# Editing a nanobody against a DUF4253 domain-containing protein

The starting design is a 116-residue nanobody modelled on a largely helical face of the DUF4253 domain-containing protein from Streptomyces sp. WMMB 322. Every structure and binding effect described here is computed, not measured.

Target sequence: MERMPCEKTPGAVRNALERRPDWLMGFTRVFMCAAGEFDQKAMDEAVERWYPAACACATPGYMDELEETVRRINAGETDGMVFWDADGNGYDWDNNLVARREAGR

Starting design: QVQLQESGGGLVQAGGSLRLSCVASGRTISDDLIVWFRQAPGKERKFVAAIIPISTTYAESVKGRFTISRDNAKNTVHLQMNSLKPEDTAVYYCHSYYGYENEHYWGKGTQVTVSS

Co-folded model of the target and the binder:
Amino acid sequence: MERMPCEKTPGAVRNALERRPDWLMGFTRVFMCAAGEFDQKAMDEAVERWYPAACACATPGYMDELEETVRRINAGETDGMVFWDADGNGYDWDNNLVARREAGR
Amino acid sequence: QVQLQESGGGLVQAGGSLRLSCVASGRTISDDLIVWFRQAPGKERKFVAAIIPISTTYAESVKGRFTISRDNAKNTVHLQMNSLKPEDTAVYYCHSYYGYENEHYWGKGTQVTVSS
Repeated sequence: MERMPCEKTPGAVRNALERRPDWLMGFTRVFMCAAGEFDQKAMDEAVERWYPAACACATPGYMDELEETVRRINAGETDGMVFWDADGNGYDWDNNLVARREAGR
Repeated sequence: QVQLQESGGGLVQAGGSLRLSCVASGRTISDDLIVWFRQAPGKERKFVAAIIPISTTYAESVKGRFTISRDNAKNTVHLQMNSLKPEDTAVYYCHSYYGYENEHYWGKGTQVTVSS
């Protein structure tokens, strides 16, 4: 799944969050409060805080994929998942080594 | 490559609190699904809590007592554990899922021991 770029600007963040109204409300409240006080540092911090969520929302199907993955893990449905350690070893849920790759790949 | 390091475990009396941290290096995890799960001796790993950019999910046994949160500035996820019970005794593991590449990573765990 390809990450969709989102510009790190107030307008782009707001537009990306439109499909998640509660997140949009949270961002808008924080950002507009900072703007009303002419606090540029707080405005920049608001954009930084919400930018990752905006990128996720801008990528079609990504949030649905994350929600389904949470459901599967919570239900114990981990077939086919490979869990990588820092050395490039891949394990299944039961700690069986099932794959290897070069570290830093 | 992602390295996850859990910390904040220890020995605590029942009713007490602990705050676990999972710090990531090698990549920013701000878009990731982060899961805490735990494993008691001789038992299977169990889901505890998960966080995605817009929502959190909790196992029924910890709802109201545990809170998962994310600090993107420090590339860290926390698990605040309140009203601890002896049955919460386990090794707690941090797991990250990078959905853009369908990659799962995990840490080595941190021990939590709750005495009666």

Numbering is sequential along each chain, and residues are the binder's unless labelled as the target's. Of the three binding loops, CDR1 pairs D31 with target R3, CDR2 sets I52 against target M63, L66 and E67, and CDR3 stretches from target M1 to target F83 and W84. Framework residues also touch the target.

Each trial edits the parent sequence, meaning the best design so far.

## Trial 1: I54R and Y100F

What do I54R and Y100F do to predicted affinity?

Result: They reduce it sharply. In the parent sequence, I54 rests on target W23, and Y100 on target R3, T59 and Y62. The edits add a charge and remove a hydroxyl, but no reliable pose emerges to show which matters.

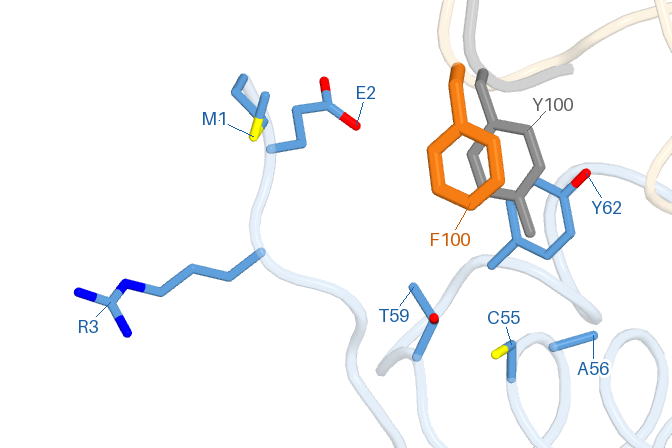
Y100F beside target M1, R3, T59 and Y62, with the old side chain gray, the new one orange and target residues blue. Only one of the repeated predictions is pictured each time, with dashes for its possible hydrogen bonds; a bond that most other predictions lack is treated as absent in the text.

## Trial 2: H104L

Is predicted binding gained or reduced with H104L?

Result: Greatly reduced. Leucine keeps histidine's contact with target F83 and backbone hydrogen bond to target W84, adding another to target V82. It loses target M81, however, and Y100 loses its backbone bond to target M1. Histidine's flat, polar ring may suit this site better.

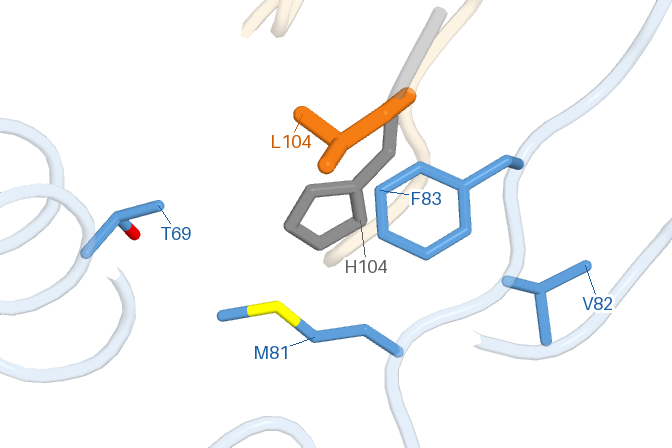
H104L beside target M81, V82 and F83.

## Trial 3: L33R, I52D and I54A

What would you expect L33R, I52D and I54A to do to binding strength?

Result: They are predicted to weaken it severely, leaving no dependable pose. Beforehand, L33 touches target T69 and V70, I52 lies along the same helix, and I54 meets target W23. Placing charges on this largely nonpolar surface while shrinking I54 plausibly spoils the fit.

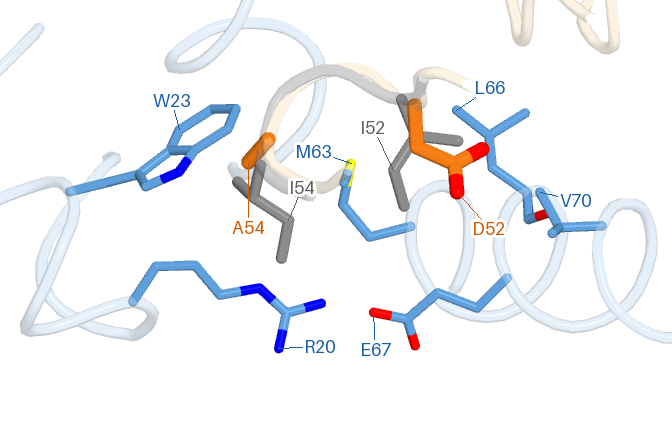
I54A and I52D overlaid on the parent sequence's pose, near target W23, M63, L66 and E67.

## Trial 4: H95W and Y105F

What is the call on H95W with Y105F: keep, cut or indifferent?

Result: Keep; predicted binding improves. H95 touches only target F83, whereas the larger tryptophan also reaches target I73 and W93. F105 gives up tyrosine's contact with target W84 and hydrogen bond to target R101, and the pose shifts. Fuller hydrophobic packing may outweigh those losses, though neither edit is tested alone. Both carry forward.

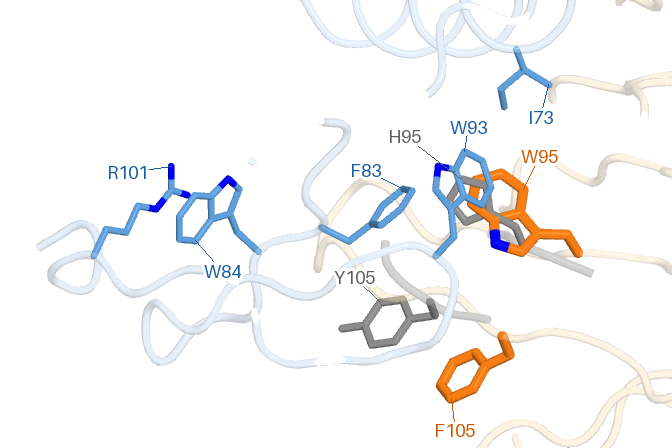
H95W and Y105F with target I73, F83, W84, W93 and R101.

## Trial 5: D31E

Would D31E be a gain or a loss for binding?

Result: A predicted gain, and it joins the parent sequence. Glutamate preserves the salt bridge to target R3, adds contact with target P52 and restores a backbone hydrogen bond to target Y62 lost in trial 4. Its extra methylene probably lets the charges pair while the loop settles more comfortably.

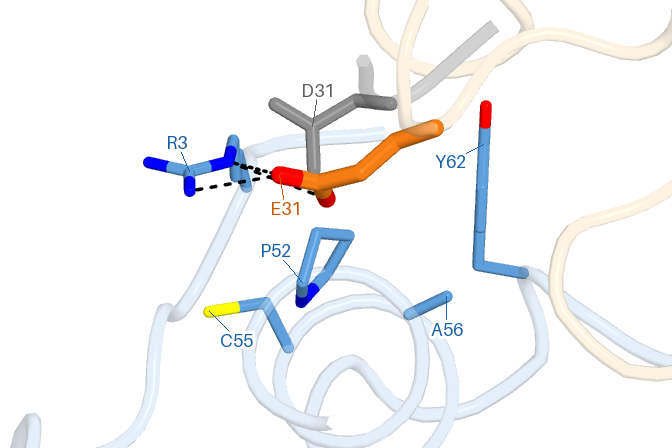
D31E beside target R3, P52 and Y62.

## Trial 6: P53M, I54L and Y58A

What do P53M, I54L and Y58A do to modelled affinity?

Result: They raise it, and all carry forward. M53 keeps proline's contacts with target A53 and A56 and trades target M63 for W23. L54 stays on target W23 and reaches target W50, releasing target R20, A53 and M63. A58 gives up only a glancing touch on target N74. Better nonpolar coverage of the tryptophans may explain the joint gain.

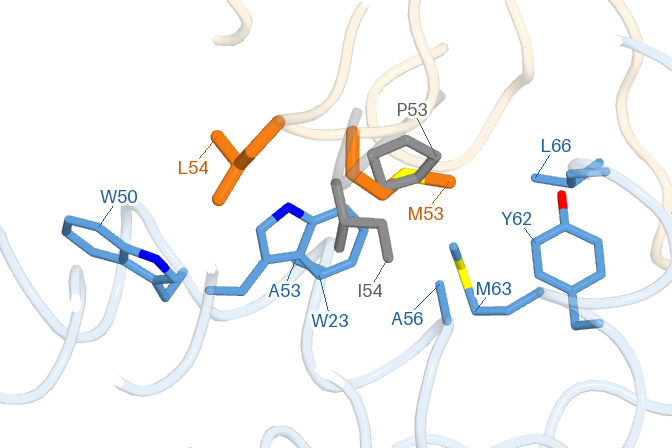
P53M and I54L among target W23, W50, A53 and A56.

## Trial 7: I52W, T57Y and Y97F

Is computed binding gained or reduced with I52W, T57Y and Y97F?

Result: Reduced. W52 reaches target W23 but leaves target E67 and V70, while Y57 touches target V70 as threonine does. F97 lacks the hydroxyl for tyrosine's hydrogen bond to target E65, and E31 loses its bond to target Y62. The added bulk apparently fails to repay these losses.

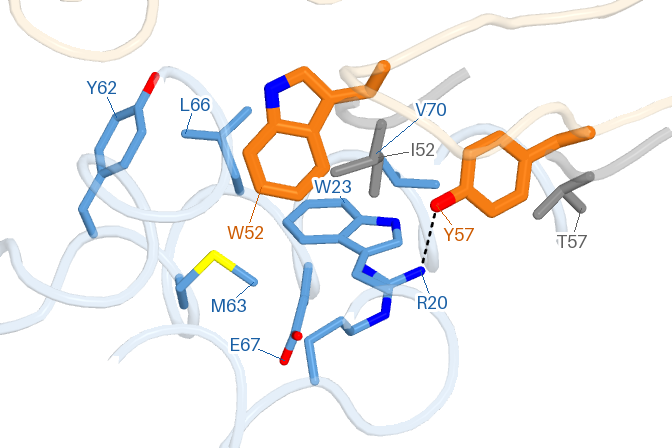
I52W and T57Y near target W23, M63, L66 and V70.

## Trial 8: L54I, S55R and Y98V

How should L54I, S55R and Y98V affect binding strength, if at all?

Result: They are expected to weaken it. S55 hydrogen-bonds to target R20 and W23; arginine loses those bonds and, despite a salt bridge to target E67, brings its positive charge near target R20. That repulsion may contribute, since I54 keeps leucine's partners and V98 sheds only faint contacts.

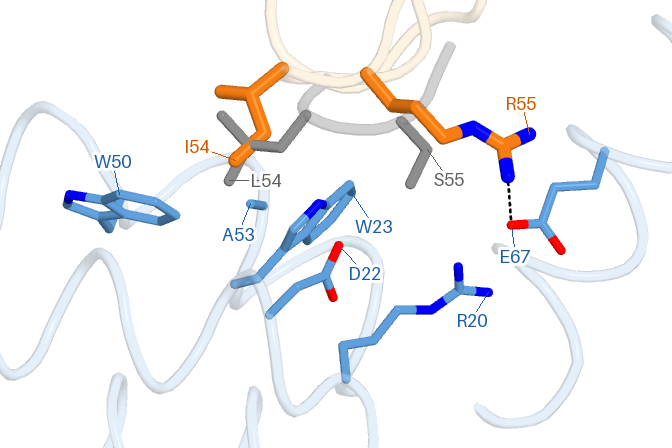
S55R and L54I near target R20, W23, W50 and E67.

## Trial 9: M53Y

Keep, cut or indifferent: what is the call on M53Y?

Result: Cut; predicted binding worsens. Tyrosine adds target P52 and M63 to methionine's contacts, but S30, E31 and L33 each lose an interaction. The rigid ring may win its extra contacts by displacing CDR1.

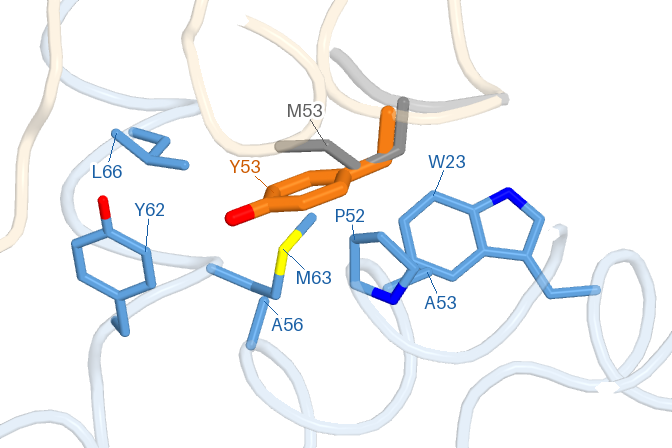
M53Y among target W23, P52, A53, A56 and M63.

## Trial 10: E31N

Would E31N be a gain or a loss for binding?

Result: A large predicted loss, with no trustworthy pose. Asparagine is shorter and neutral, so it cannot reproduce glutamate's salt bridge to target R3. That is a likely cost, though there are no new contacts to confirm it.

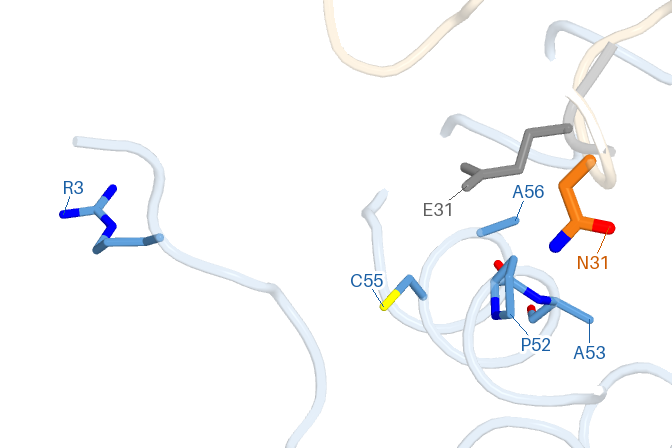
E31N near target R3 and P52.

## Trial 11: I52D

What does I52D do to predicted affinity?

Result: It reduces it steeply. Aspartate leaves isoleucine's patch on target M63, L66, E67 and V70, instead touching target W23 and forming a salt bridge with target R20. CDR1 loses contacts too. A carboxylate probably sits poorly on a greasy patch beside an acidic residue, and the new charge pair does not compensate.

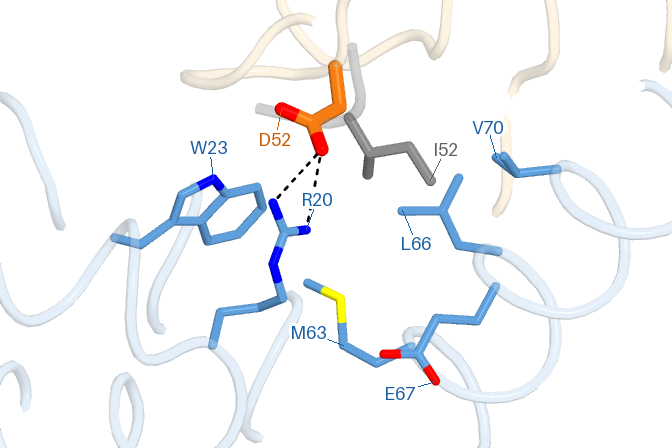
I52D with target R20, W23, M63, L66, E67 and V70.

## Trial 12: S30M, L54I and Y97N

Is modelled binding gained or reduced with S30M, L54I and Y97N?

Result: Much reduced. Y97 hydrogen-bonds to target E65 and lies against target L66 and F83, whereas the small asparagine only grazes that leucine. M30 loses serine's contact with target P52, while I54 retains both target tryptophans. The contacts point toward positions 97 and 30 without separating them.

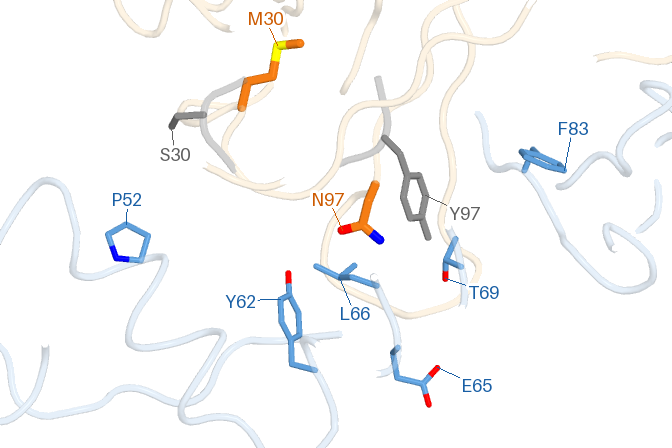
Y97N and S30M with target P52, E65, L66 and F83.

## Trial 13: Y100V

What would you expect Y100V to do to binding strength?

Result: It is predicted to weaken it greatly, and the binder cannot be placed reliably. Y100 spreads across target R3, T59 and Y62 while its backbone bonds to target M1. Short, branched valine probably cannot span that surface.

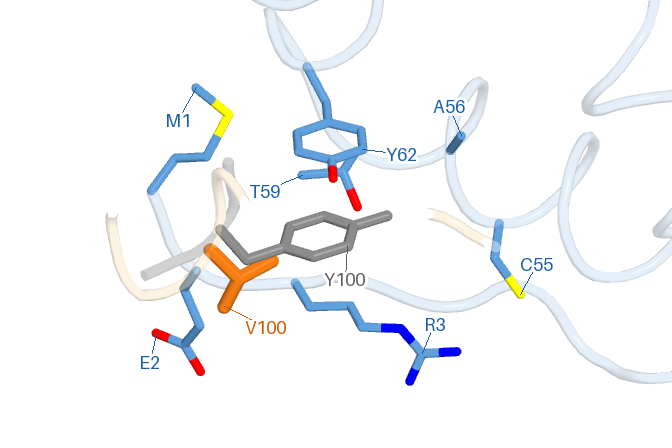
Y100V overlaid on the parent sequence's pose, beside target M1, R3, T59 and Y62.

## Trial 14: E31N, M53L and W95H

What is the call on E31N, M53L and W95H: keep, cut or indifferent?

Result: Cut; computed binding worsens. N31 holds target P52 and Y62 but lacks the salt bridge. H95 retains target F83 but loses target T69, I73 and W93, while L53 adds target P52 and M63. The lost charge pair and packing plausibly hurt, though the contacts do not establish why this fares better than E31N alone.

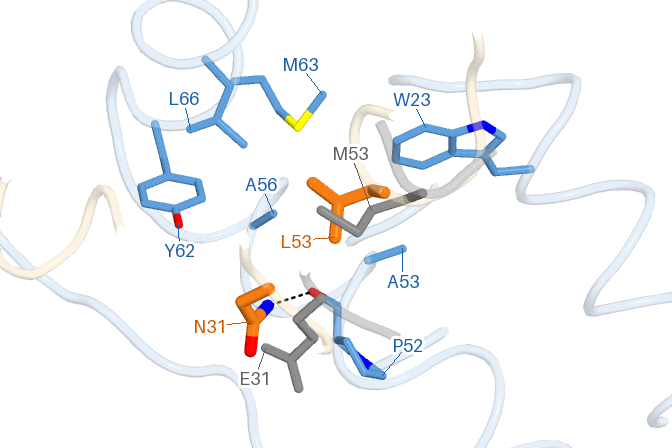
M53L and E31N near target W23, P52, Y62 and M63.

## Trial 15: I52D and Y100F

Would I52D with Y100F be a gain or a loss for binding?

Result: A heavy predicted loss. D52 again abandons its helical patch for target R20 and W23, while F100 keeps tyrosine's contacts and adds target A56. I52D alone is very costly, so this says little about phenylalanine.

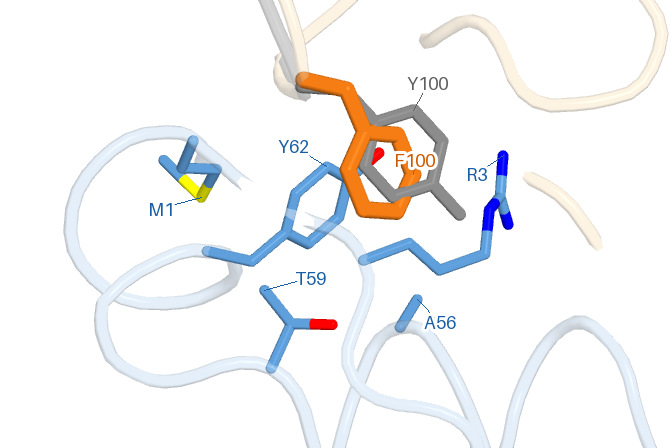
Y100F beside target R3, A56, T59 and Y62, with the earlier binder overlaid on the new pose.

## Trial 16: I52D and M53F

What do I52D and M53F do to computed affinity?

Result: They reduce it sharply. F53 extends methionine's contacts to target P52, Y62 and L66. D52 pairs with target R20 but loses target M63, E67 and V70, and CDR1 loosens. Extra aromatic packing next door does not appear to rescue the aspartate.

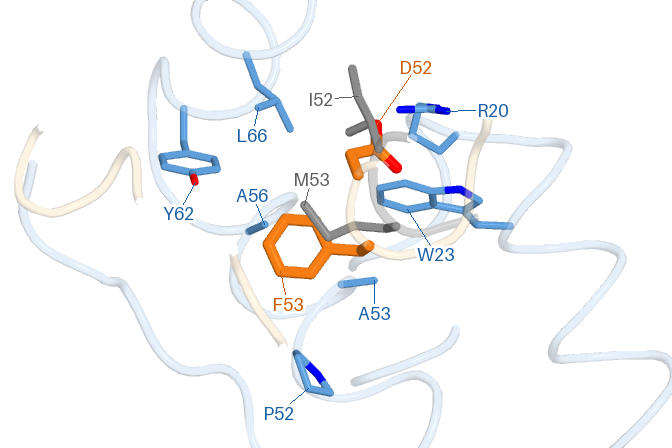
M53F and I52D among target R20, W23, P52, Y62 and L66.

## Trial 17: L54I and Y100H

Is predicted binding gained or reduced with L54I and Y100H?

Result: Severely reduced, with no credible pose. In other trials I54 preserves leucine's contacts with target W23 and W50. Suspicion therefore falls, without proof, on histidine, whose smaller, more polar ring may cover target R3, T59 and Y62 poorly.

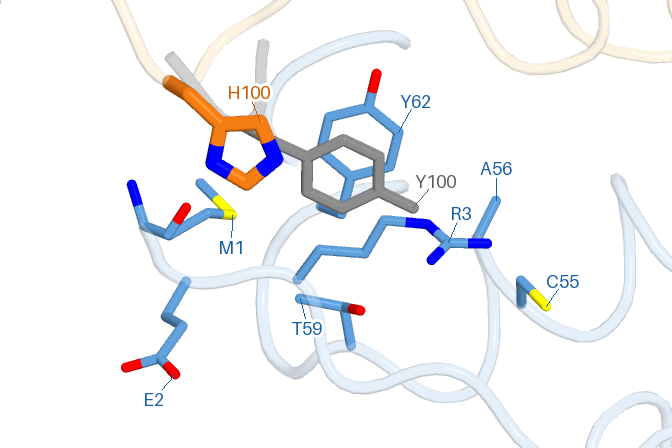
Y100H overlaid on the parent sequence's pose, near target M1, R3, T59 and Y62.

## Trial 18: M53F, L54S and H104L

How should M53F, L54S and H104L affect binding strength, if at all?

Result: They are expected to weaken it greatly. F53 adds target P52, but the small S54 loses target W23. L104 gives up target W93 and histidine's hydrogen bonds to target D92 and N95, engaging target M81 and W84 instead. CDR1 also loses contacts. H104L is harmful alone in trial 2, but any of these edits may contribute here.

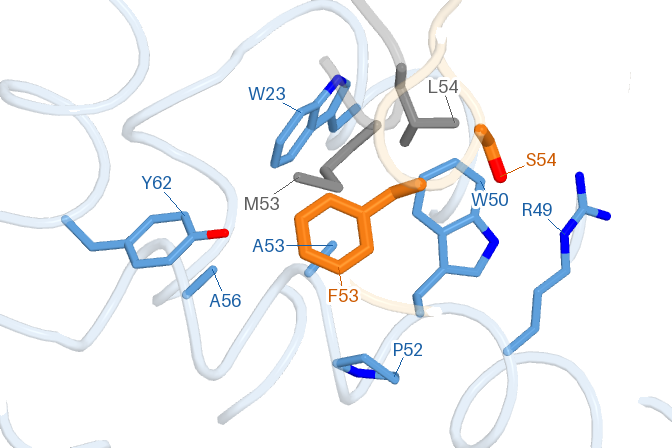
M53F and L54S near target W23, W50 and P52.

## What does this target want from a binder?

The best design comes from trial 6 and carries D31E, P53M, I54L, Y58A, H95W and Y105F. Its interface is confidently modelled, and its predicted binding is far better than the starting design's.

Final design: QVQLQESGGGLVQAGGSLRLSCVASGRTISEDLIVWFRQAPGKERKFVAAIIMLSTTAAESVKGRFTISRDNAKNTVHLQMNSLKPEDTAVYYCWSYYGYENEHFWGKGTQVTVSS

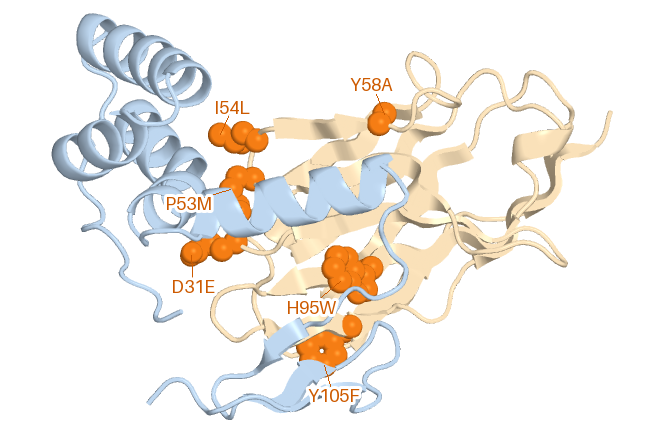
The whole final complex, with the target pale blue, the binder pale orange and side chains that differ from the start as orange spheres.

The predictions favor a hydrophobic center: isoleucine at 52 against target M63, L66 and V70, and tryptophan at 95 among target I73, F83 and W93. Flexible, nonpolar M53 and L54 cover target W23. Support for positions 54 and 95 comes only from combined edits.

Around that center, they favor glutamate at 31 for target R3, a hydrogen-bonding tyrosine at 97 for target E65, and a large aromatic ring at 100 against target Y62. Small, polar S55 appears to suit target R20, and H104 supplies both packing and hydrogen bonds.

They disfavor aspartate at 52, asparagine at 31, tyrosine at 53, valine at 100 and leucine at 104. A new salt bridge or broader local contact is no assurance of improvement, particularly when CDR1 loses contacts in exchange.